Client: The target is a bacterial addiction module toxin of the HicA family: MAGYLRELKRLLTEAGCEYIRPGKGDHEIWRSPISNRHFTVDSGTKSRHTANETLKQAGLPKAF

The starting antibody Fv, numbered sequentially along each chain, is: VH: EVQLVESGGGVVQPGGSLRLSCAASGFNFNYRAMSWIRQAPGKGLEWVSGIYLNEYLIYYRDSVKGRFTISRDNSRKTLYLQMNSLRAEDTAVYYCARLFYPYEDEPEEDYWGQGTTVTVSS VL: DIVMTQTPLSLPVTPGEPASISCRSNQDLTGESGNTYLEWYLQKPGQSPRLLIYKVSNRFSGVPDRFSGSGAGTDFTLRISRVEAEDVGVYYCMQKHNFRHTFGQGTKVDIK

The predicted pose of the binder on its target:
Amino acid sequence: MAGYLRELKRLLTEAGCEYIRPGKGDHEIWRSPISNRHFTVDSGTKSRHTANETLKQAGLPKAF
Amino acid sequence: EVQLVESGGGVVQPGGSLRLSCAASGFNFNYRAMSWIRQAPGKGLEWVSGIYLNEYLIYYRDSVKGRFTISRDNSRKTLYLQMNSLRAEDTAVYYCARLFYPYEDEPEEDYWGQGTTVTVSS
Amino acid sequence: DIVMTQTPLSLPVTPGEPASISCRSNQDLTGESGNTYLEWYLQKPGQSPRLLIYKVSNRFSGVPDRFSGSGAGTDFTLRISRVEAEDVGVYYCMQKHNFRHTFGQGTKVDIK
């Protein structure tokens, strides 16, 4: 059960973020037009805290 | 079943105001991206405004920016469009929509309301 | 705004024959990811639009395989390999980049 990952990716995509390329390990590299930065999405995003930290790196408010 | 039902359309004179509402049901409305799209008589579709992450990100087409305000009320599961300083060119059927945003694993279906008609005439 | 230009604006067709609709943007739609968020919609008379194709070439669920999309950069095409009577309506391309979506003008497909 992937917990938060699917909903996290939906929120990121709706906010205009996009997947760019694979990162190290189980990570993906995404870009946010809000923060103008690249950030990582862990394929094992199973906790609310990790999901909200990813949103923060994207320049987005907490959702979990 | 997902449903989107628009209301609040009518006939107004140029310079007038209207507030459109879209009642949503059948899905978790909170944090879902929502859009207003319009279609003038005999013309094509035109995206008007979108609201993302509740009200954190809001965007307008240039021709309505400063005149229209999109908002939402999650407790009432309702999307709004406040339209001020209306012009004849704003005459259209206005649709509320939850548009599909692709991601790798699973595409979602678009949902559109049946529309509400706004007529701006002198 | 990104401007999407469709040609033709009116396309009379004979059932069983192929049809093609062109969509051109005023800006390159290829993002850093390599993805292009270009969609095709069909609006049948008296109905809301429905999605046919997303990300240039992917058919949405339930869309017949006679519909196909292609293109890159600024130039995109929707092709119907054999038009059926149920395919009449107005076809729109739409780009979904950068929060500000834009539609093409629409192409009315009608039986001649």

Consultant: All structures and binding changes here are computed predictions, and none has been confirmed by measurement.

Client: What happens with heavy-chain E55D and light-chain H101F?

Consultant: A large predicted loss, with no reliable binding pose. Neither Glu55 in CDR-H2 nor His101 in CDR-L3 holds a steady contact with the target, so the contacts don't explain it.

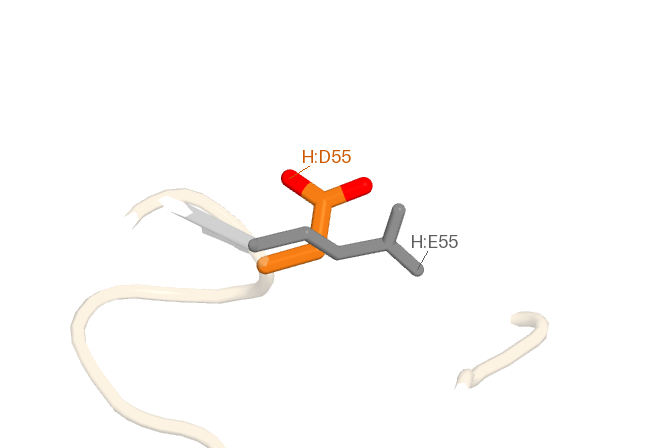
Heavy-chain E55D, with the old side chain gray and the new one orange; target residues, blue in these close-ups, are too distant to appear here. Here and below, any dashes link polar atoms that lie close in one sampled model; the text follows the consensus of the predictions, so the two can differ.

Client: And heavy-chain Y56K with light-chain Y37V?

Consultant: Essentially no predicted change, so the baseline stays. In CDR-H2, Tyr56 lies against target Leu60 and Pro61 and hydrogen-bonds to the Gly59 backbone, whereas lysine only grazes Pro61. In CDR-L1, valine loses Tyr37's faint touch on target Glu18. New backbone hydrogen bonds from light-chain Glu32 and Ser33 to Glu18 may compensate.

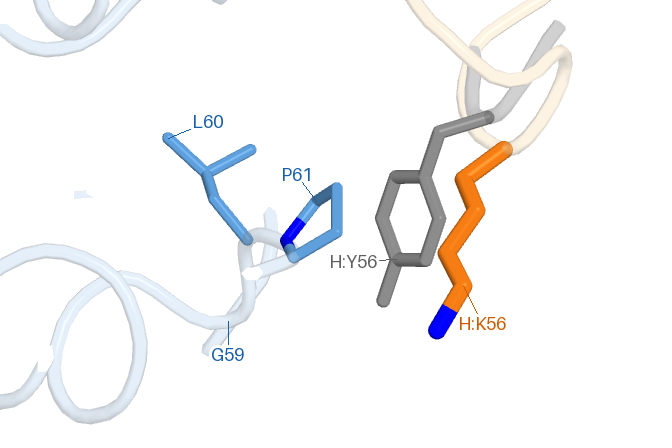
Heavy-chain Y56K beside target Gly59, Leu60 and Pro61.

Client: What about heavy-chain Y101F and light-chain E32S?

Consultant: That variant comes out far behind in the prediction and has no dependable pose. Tyr101 in CDR-H3 rests against target Glu14, while Glu32 forms a salt bridge with target Arg31 and a hydrogen bond to His38. Serine is short and uncharged, a plausible cause, though Tyr101 also loses its hydroxyl.

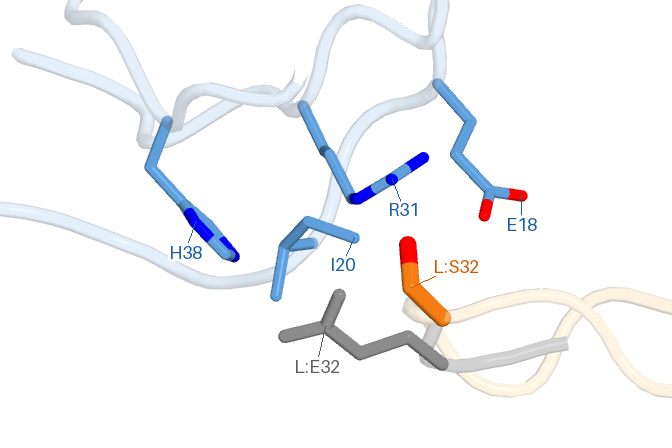
Light-chain E32S, laid onto the baseline pose, with target Glu18, Ile20, Arg31 and His38.

Client: How do light-chain S33I and Y37N fare?

Consultant: The predicted loss is large, and the placement becomes uncertain. Both positions face target Glu18, to which Ser33 hydrogen-bonds. Isoleucine cannot offer that side-chain bond and may crowd the carboxylate, but its effect can't be separated from the asparagine's.

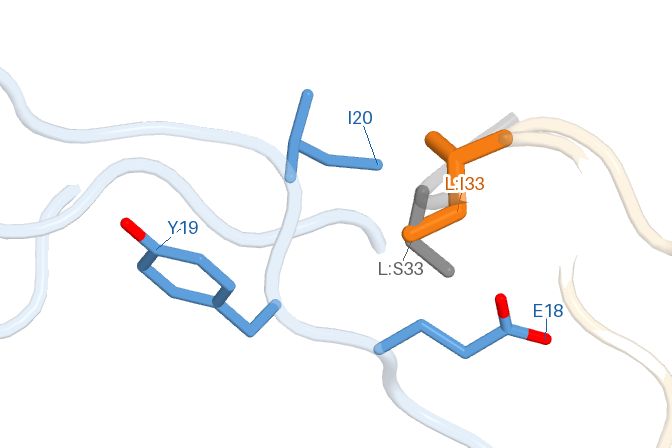
Light-chain S33I near target Glu18, Tyr19 and Ile20.

Client: And heavy-chain R32Y with L57F?

Consultant: They fall well behind in the prediction, without a trustworthy pose. Arg32 in CDR-H1 sits near the like-charged target Arg10 but forms a salt bridge with Glu14, which tyrosine cannot replace. Leu57 fits against target Ala15 and Ile34, where a rigid ring may be too bulky.

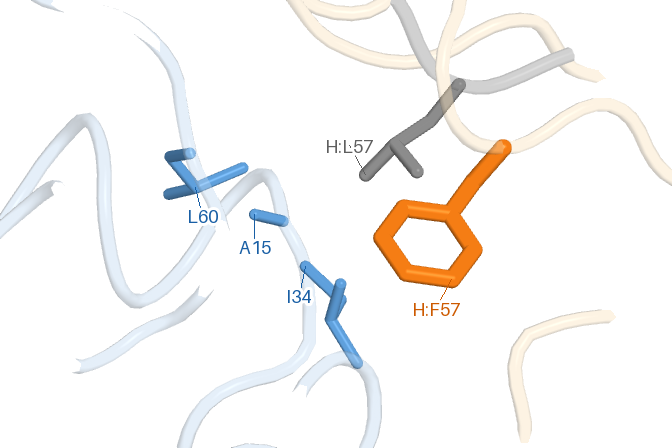
Heavy-chain L57F near target Ala15, Ile34 and Leu60.

Client: What do heavy-chain L53V and light-chain E32D do?

Consultant: They give a predicted loss, and the pose is unresolved. Both keep their chemistry but shorten the side chain. Valine may fall short of Leu53's hydrophobic partners, target Leu11 and Leu60, and aspartate may struggle to reach target Arg31 and His38.

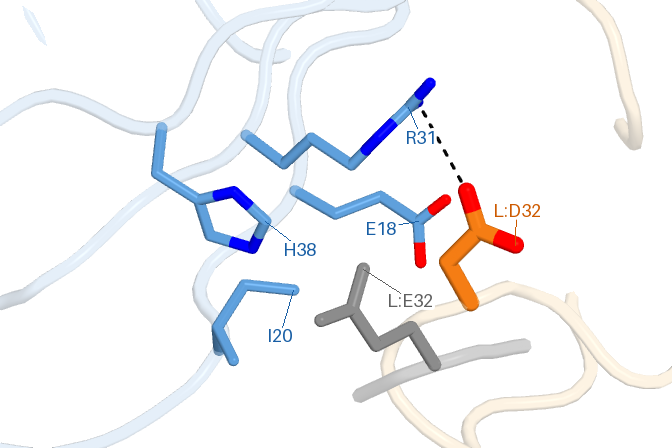
Light-chain E32D with target Glu18, Ile20, Arg31 and His38.

Client: How about heavy-chain Y56F and D105G?

Consultant: A predicted gain, making this the new baseline. Phe56 gives up the hydrogen bond to target Gly59 but stays against Leu60 and Pro61. Neither residue at position 105 has a steady target contact, yet nearby heavy-chain Tyr103 now leans on target Thr13. Glycine may let CDR-H3 settle differently, although either mutation could be responsible.

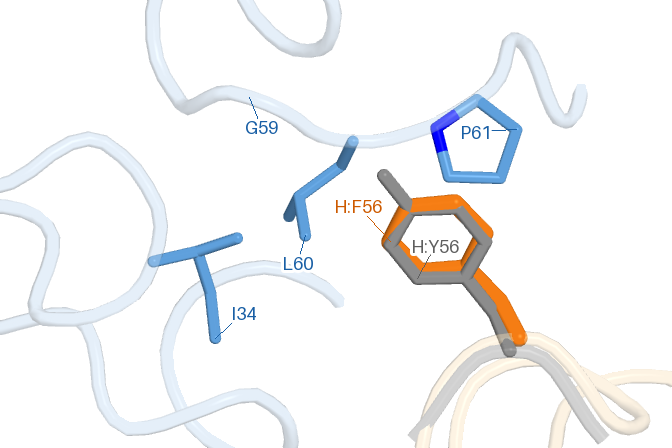
Heavy-chain Y56F with target Ile34, Gly59, Leu60 and Pro61.

Client: And heavy-chain Y31D with Y103Q?

Consultant: The prediction puts them far behind, with no convincing pose. Tyr31 in CDR-H1 covers target Ala63, and Tyr103 covers Thr13. Replacing both rings with smaller polar groups probably sacrifices useful packing surface.

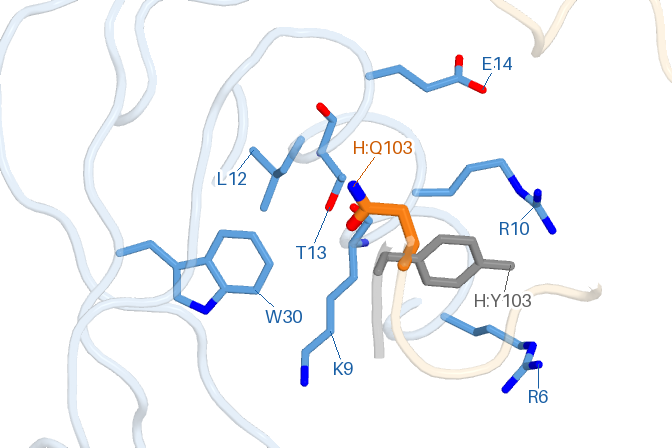
Heavy-chain Y103Q, laid onto the baseline pose, with target Arg6, Lys9, Arg10, Leu12, Thr13, Glu14 and Trp30.

Client: What about heavy-chain E104V with light-chain E32D?

Consultant: A large predicted loss, again without a reliable pose. Glu104 in CDR-H3 pairs with target Lys9, despite lying near the acidic Glu28, and valine cannot keep that salt bridge. Both variants containing E32D lose ground, which casts suspicion on the shorter acid without isolating it.

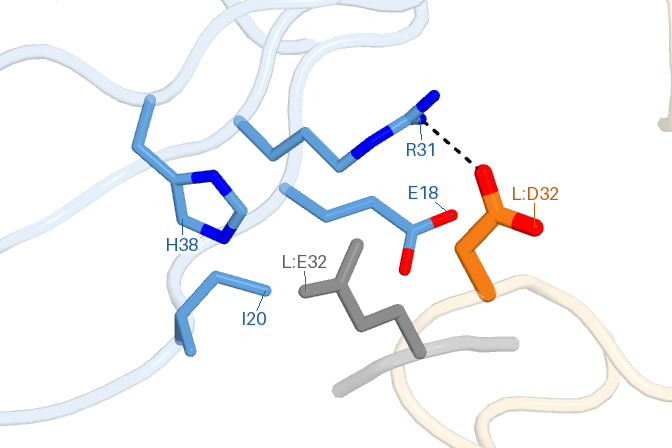
Light-chain E32D near target Glu18, Ile20, Arg31 and His38.

Client: And heavy-chain L53V with L57M?

Consultant: This pair comes out far behind in the prediction. Met57 keeps leucine's contacts with target Ala15 and Ile34, but Val53 loses those Leu53 makes in this baseline, with Ala15 and Leu60. Light-chain Tyr37 also loses a hydrogen bond to target Glu18. I infer that reach matters at position 53, consistent with the earlier valine variant.

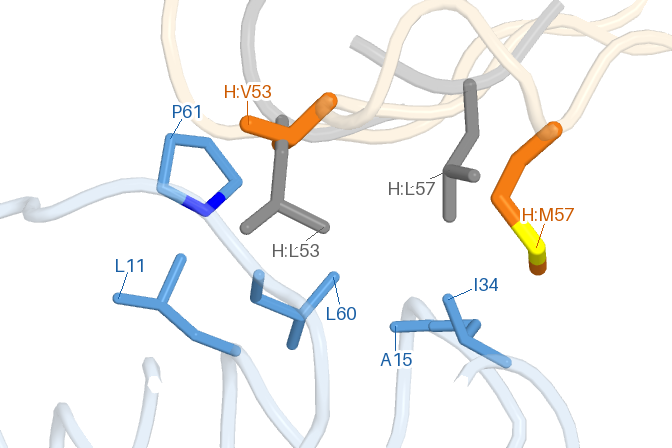
Heavy-chain L57M and L53V with target Leu11, Ala15, Ile34, Leu60 and Pro61.

Client: What happens with heavy-chain F56Y and Y101Q?

Consultant: There is a large predicted loss and no settled pose. Tyrosine at 56 is compatible with the starting pose, so suspicion falls more on Gln101, which lacks the ring that rests against target Glu14.

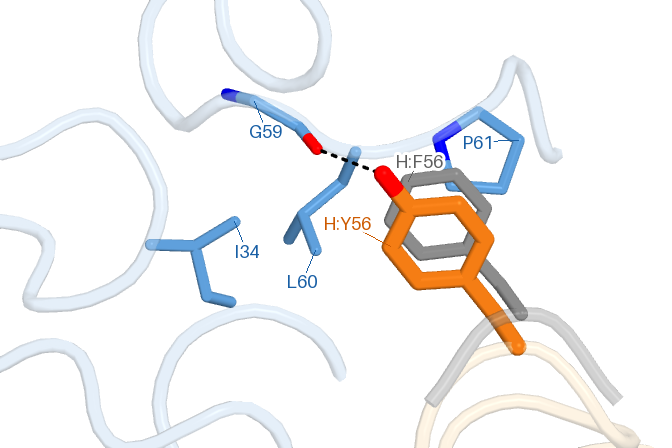
Heavy-chain F56Y with target Ile34, Gly59, Leu60 and Pro61.

Client: How do heavy-chain F56M and light-chain Y37H compare?

Consultant: Far behind the baseline in the prediction. Met56 keeps contact with target Pro61 but loses Leu60, while His37 preserves the hydrogen bond to target Glu18 and also presses against it. The earlier Lys56 variant lost Leu60 with no overall penalty, so these contacts don't fully explain the drop.

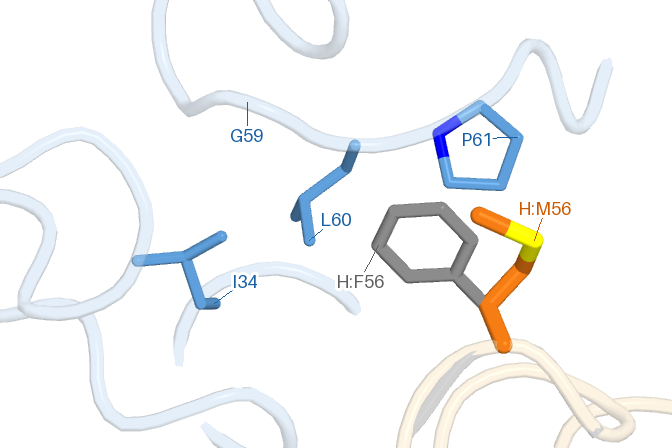
Heavy-chain F56M with target Ile34, Gly59, Leu60 and Pro61.

Client: And heavy-chain Y103F with light-chain Y37K?

Consultant: They come out ahead in the prediction, and both carry forward. Phe103 extends its packing from target Thr13 to Lys9 and Arg10, whose long carbon stems can suit a nonpolar ring. Lys37 trades a hydrogen bond for packing against target Glu18, bringing a positive charge near that acid. The heavy-chain Gly105 backbone also hydrogen-bonds to target Arg6, and heavy-chain Glu104 no longer sits close to target Glu28. The credit can't be divided.

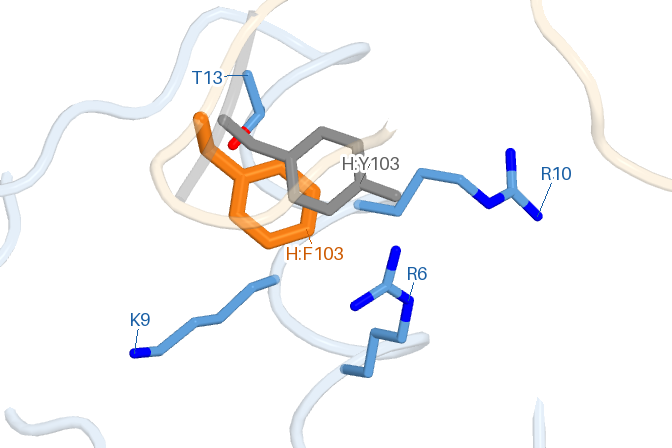
Heavy-chain Y103F with target Arg6, Lys9, Arg10 and Thr13.

Client: What about heavy-chain F56Y and G105D?

Consultant: Restoring those starting residues brings a predicted loss. Asp105 replaces the backbone hydrogen bond to target Arg6 with a salt bridge, but Tyr56 loses target Leu60. Heavy-chain Tyr31 leaves target Ala63, and heavy-chain Ala33 and Tyr101 leave target Glu14, which heavy-chain Leu53 now contacts. The new ion pair apparently doesn't make up for that rearrangement.

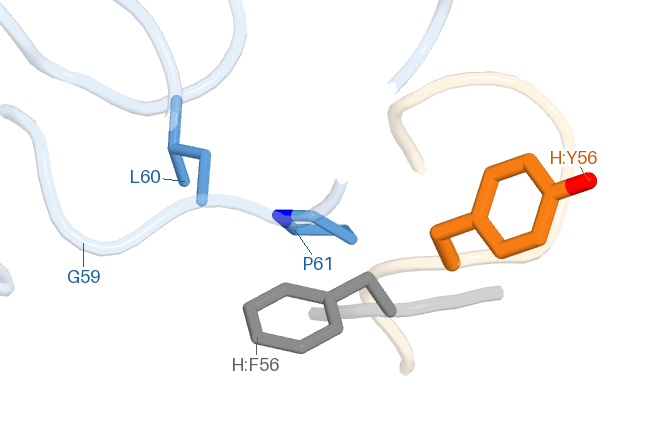
Heavy-chain F56Y beside target Gly59, Leu60 and Pro61.

Client: And heavy-chain R32L with P102V?

Consultant: The predicted loss is large, leaving the pose in doubt. Leucine removes the like-charge encounter with target Arg10, but also the salt bridge to Glu14. Pro102 only brushes target Thr13, though its rigidity may help shape CDR-H3. Both variants lacking Arg32 fare poorly, suggesting its charge is useful.

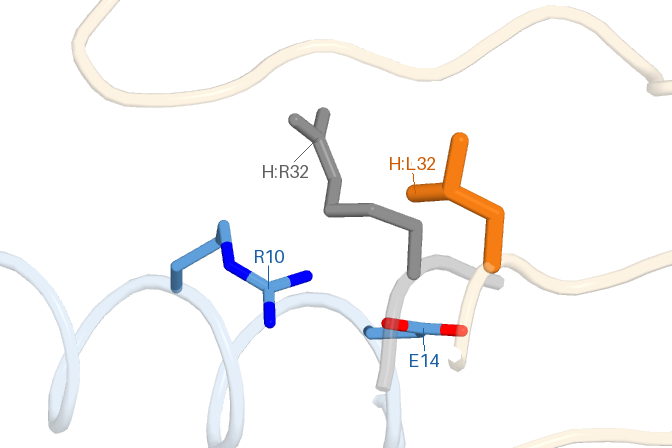
Heavy-chain R32L with target Arg10 and Glu14.

Client: How do heavy-chain Y52I and light-chain G31L fare?

Consultant: They yield a predicted gain and become the baseline. In CDR-H2, Tyr52 hardly meets target Glu14, whereas Ile52 makes a nonpolar contact with Ala15, which heavy-chain Leu57 gives up. Leu31 in CDR-L1 only skims target Glu18, as glycine does, but light-chain Lys37 now forms a salt bridge there, and light-chain Phe99 reaches target Gly16. Part of the benefit may therefore be indirect.

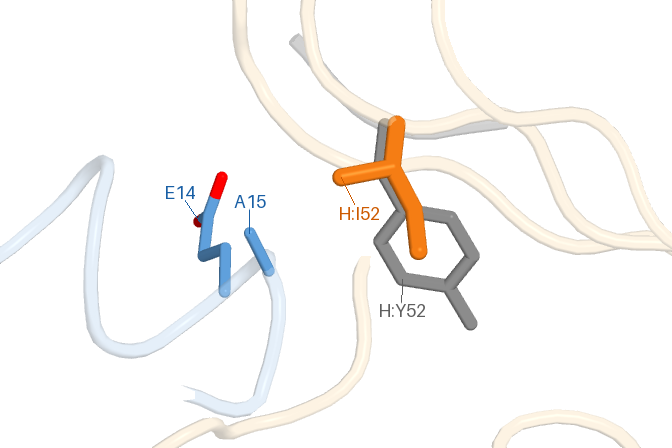
Heavy-chain Y52I with target Glu14 and Ala15.

Client: Which design is best overall?

Consultant: That one, far ahead of the start in the prediction and with a confidently modelled interface. It carries heavy-chain Y52I, Y56F, Y103F and D105G, and light-chain G31L and Y37K.

Its sequence is: VH: EVQLVESGGGVVQPGGSLRLSCAASGFNFNYRAMSWIRQAPGKGLEWVSGIILNEFLIYYRDSVKGRFTISRDNSRKTLYLQMNSLRAEDTAVYYCARLFYPFEGEPEEDYWGQGTTVTVSS VL: DIVMTQTPLSLPVTPGEPASISCRSNQDLTLESGNTKLEWYLQKPGQSPRLLIYKVSNRFSGVPDRFSGSGAGTDFTLRISRVEAEDVGVYYCMQKHNFRHTFGQGTKVDIK

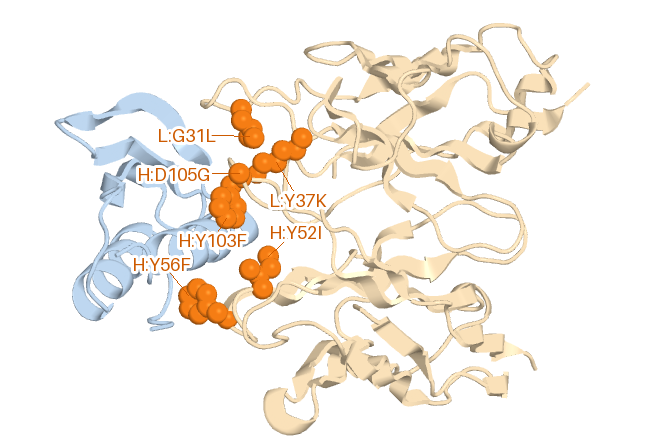
The final complex, with the target pale blue, the binder pale orange and side chains that differ from the start as orange spheres.

Client: So what does this target want from a binder?

Consultant: Since the mutations come in pairs, single-position preferences are inferences. The predictions favor hydrophobic side chains over the target's Leu11, Ala15, Ile34, Leu60 and Pro61, supplied by heavy-chain Ile52, Leu53, Phe56 and Leu57 and light-chain Phe99. They also favor heavy-chain aromatic rings: Tyr31 against target Leu11 and Ala63, Tyr101 against Glu14, and Phe103 along Lys9, Arg10 and Thr13, with a flexible glycine nearby at 105.

Around that packing, they favor long, complementary charges. Heavy-chain Arg32 pairs with target Glu14, which also hydrogen-bonds to the heavy-chain Ala33 backbone, and heavy-chain Glu106 pairs with target Arg6. Light-chain Glu32 meets target Arg31 and His38, while light-chain Lys37 and the small, polar Ser33 meet target Glu18.

The predictions weigh against shortening heavy-chain Leu53 or light-chain Glu32, neutralizing heavy-chain Arg32, putting bulk at light-chain 33, and exchanging the heavy-chain rings at 31, 101 and 103 for smaller polar side chains.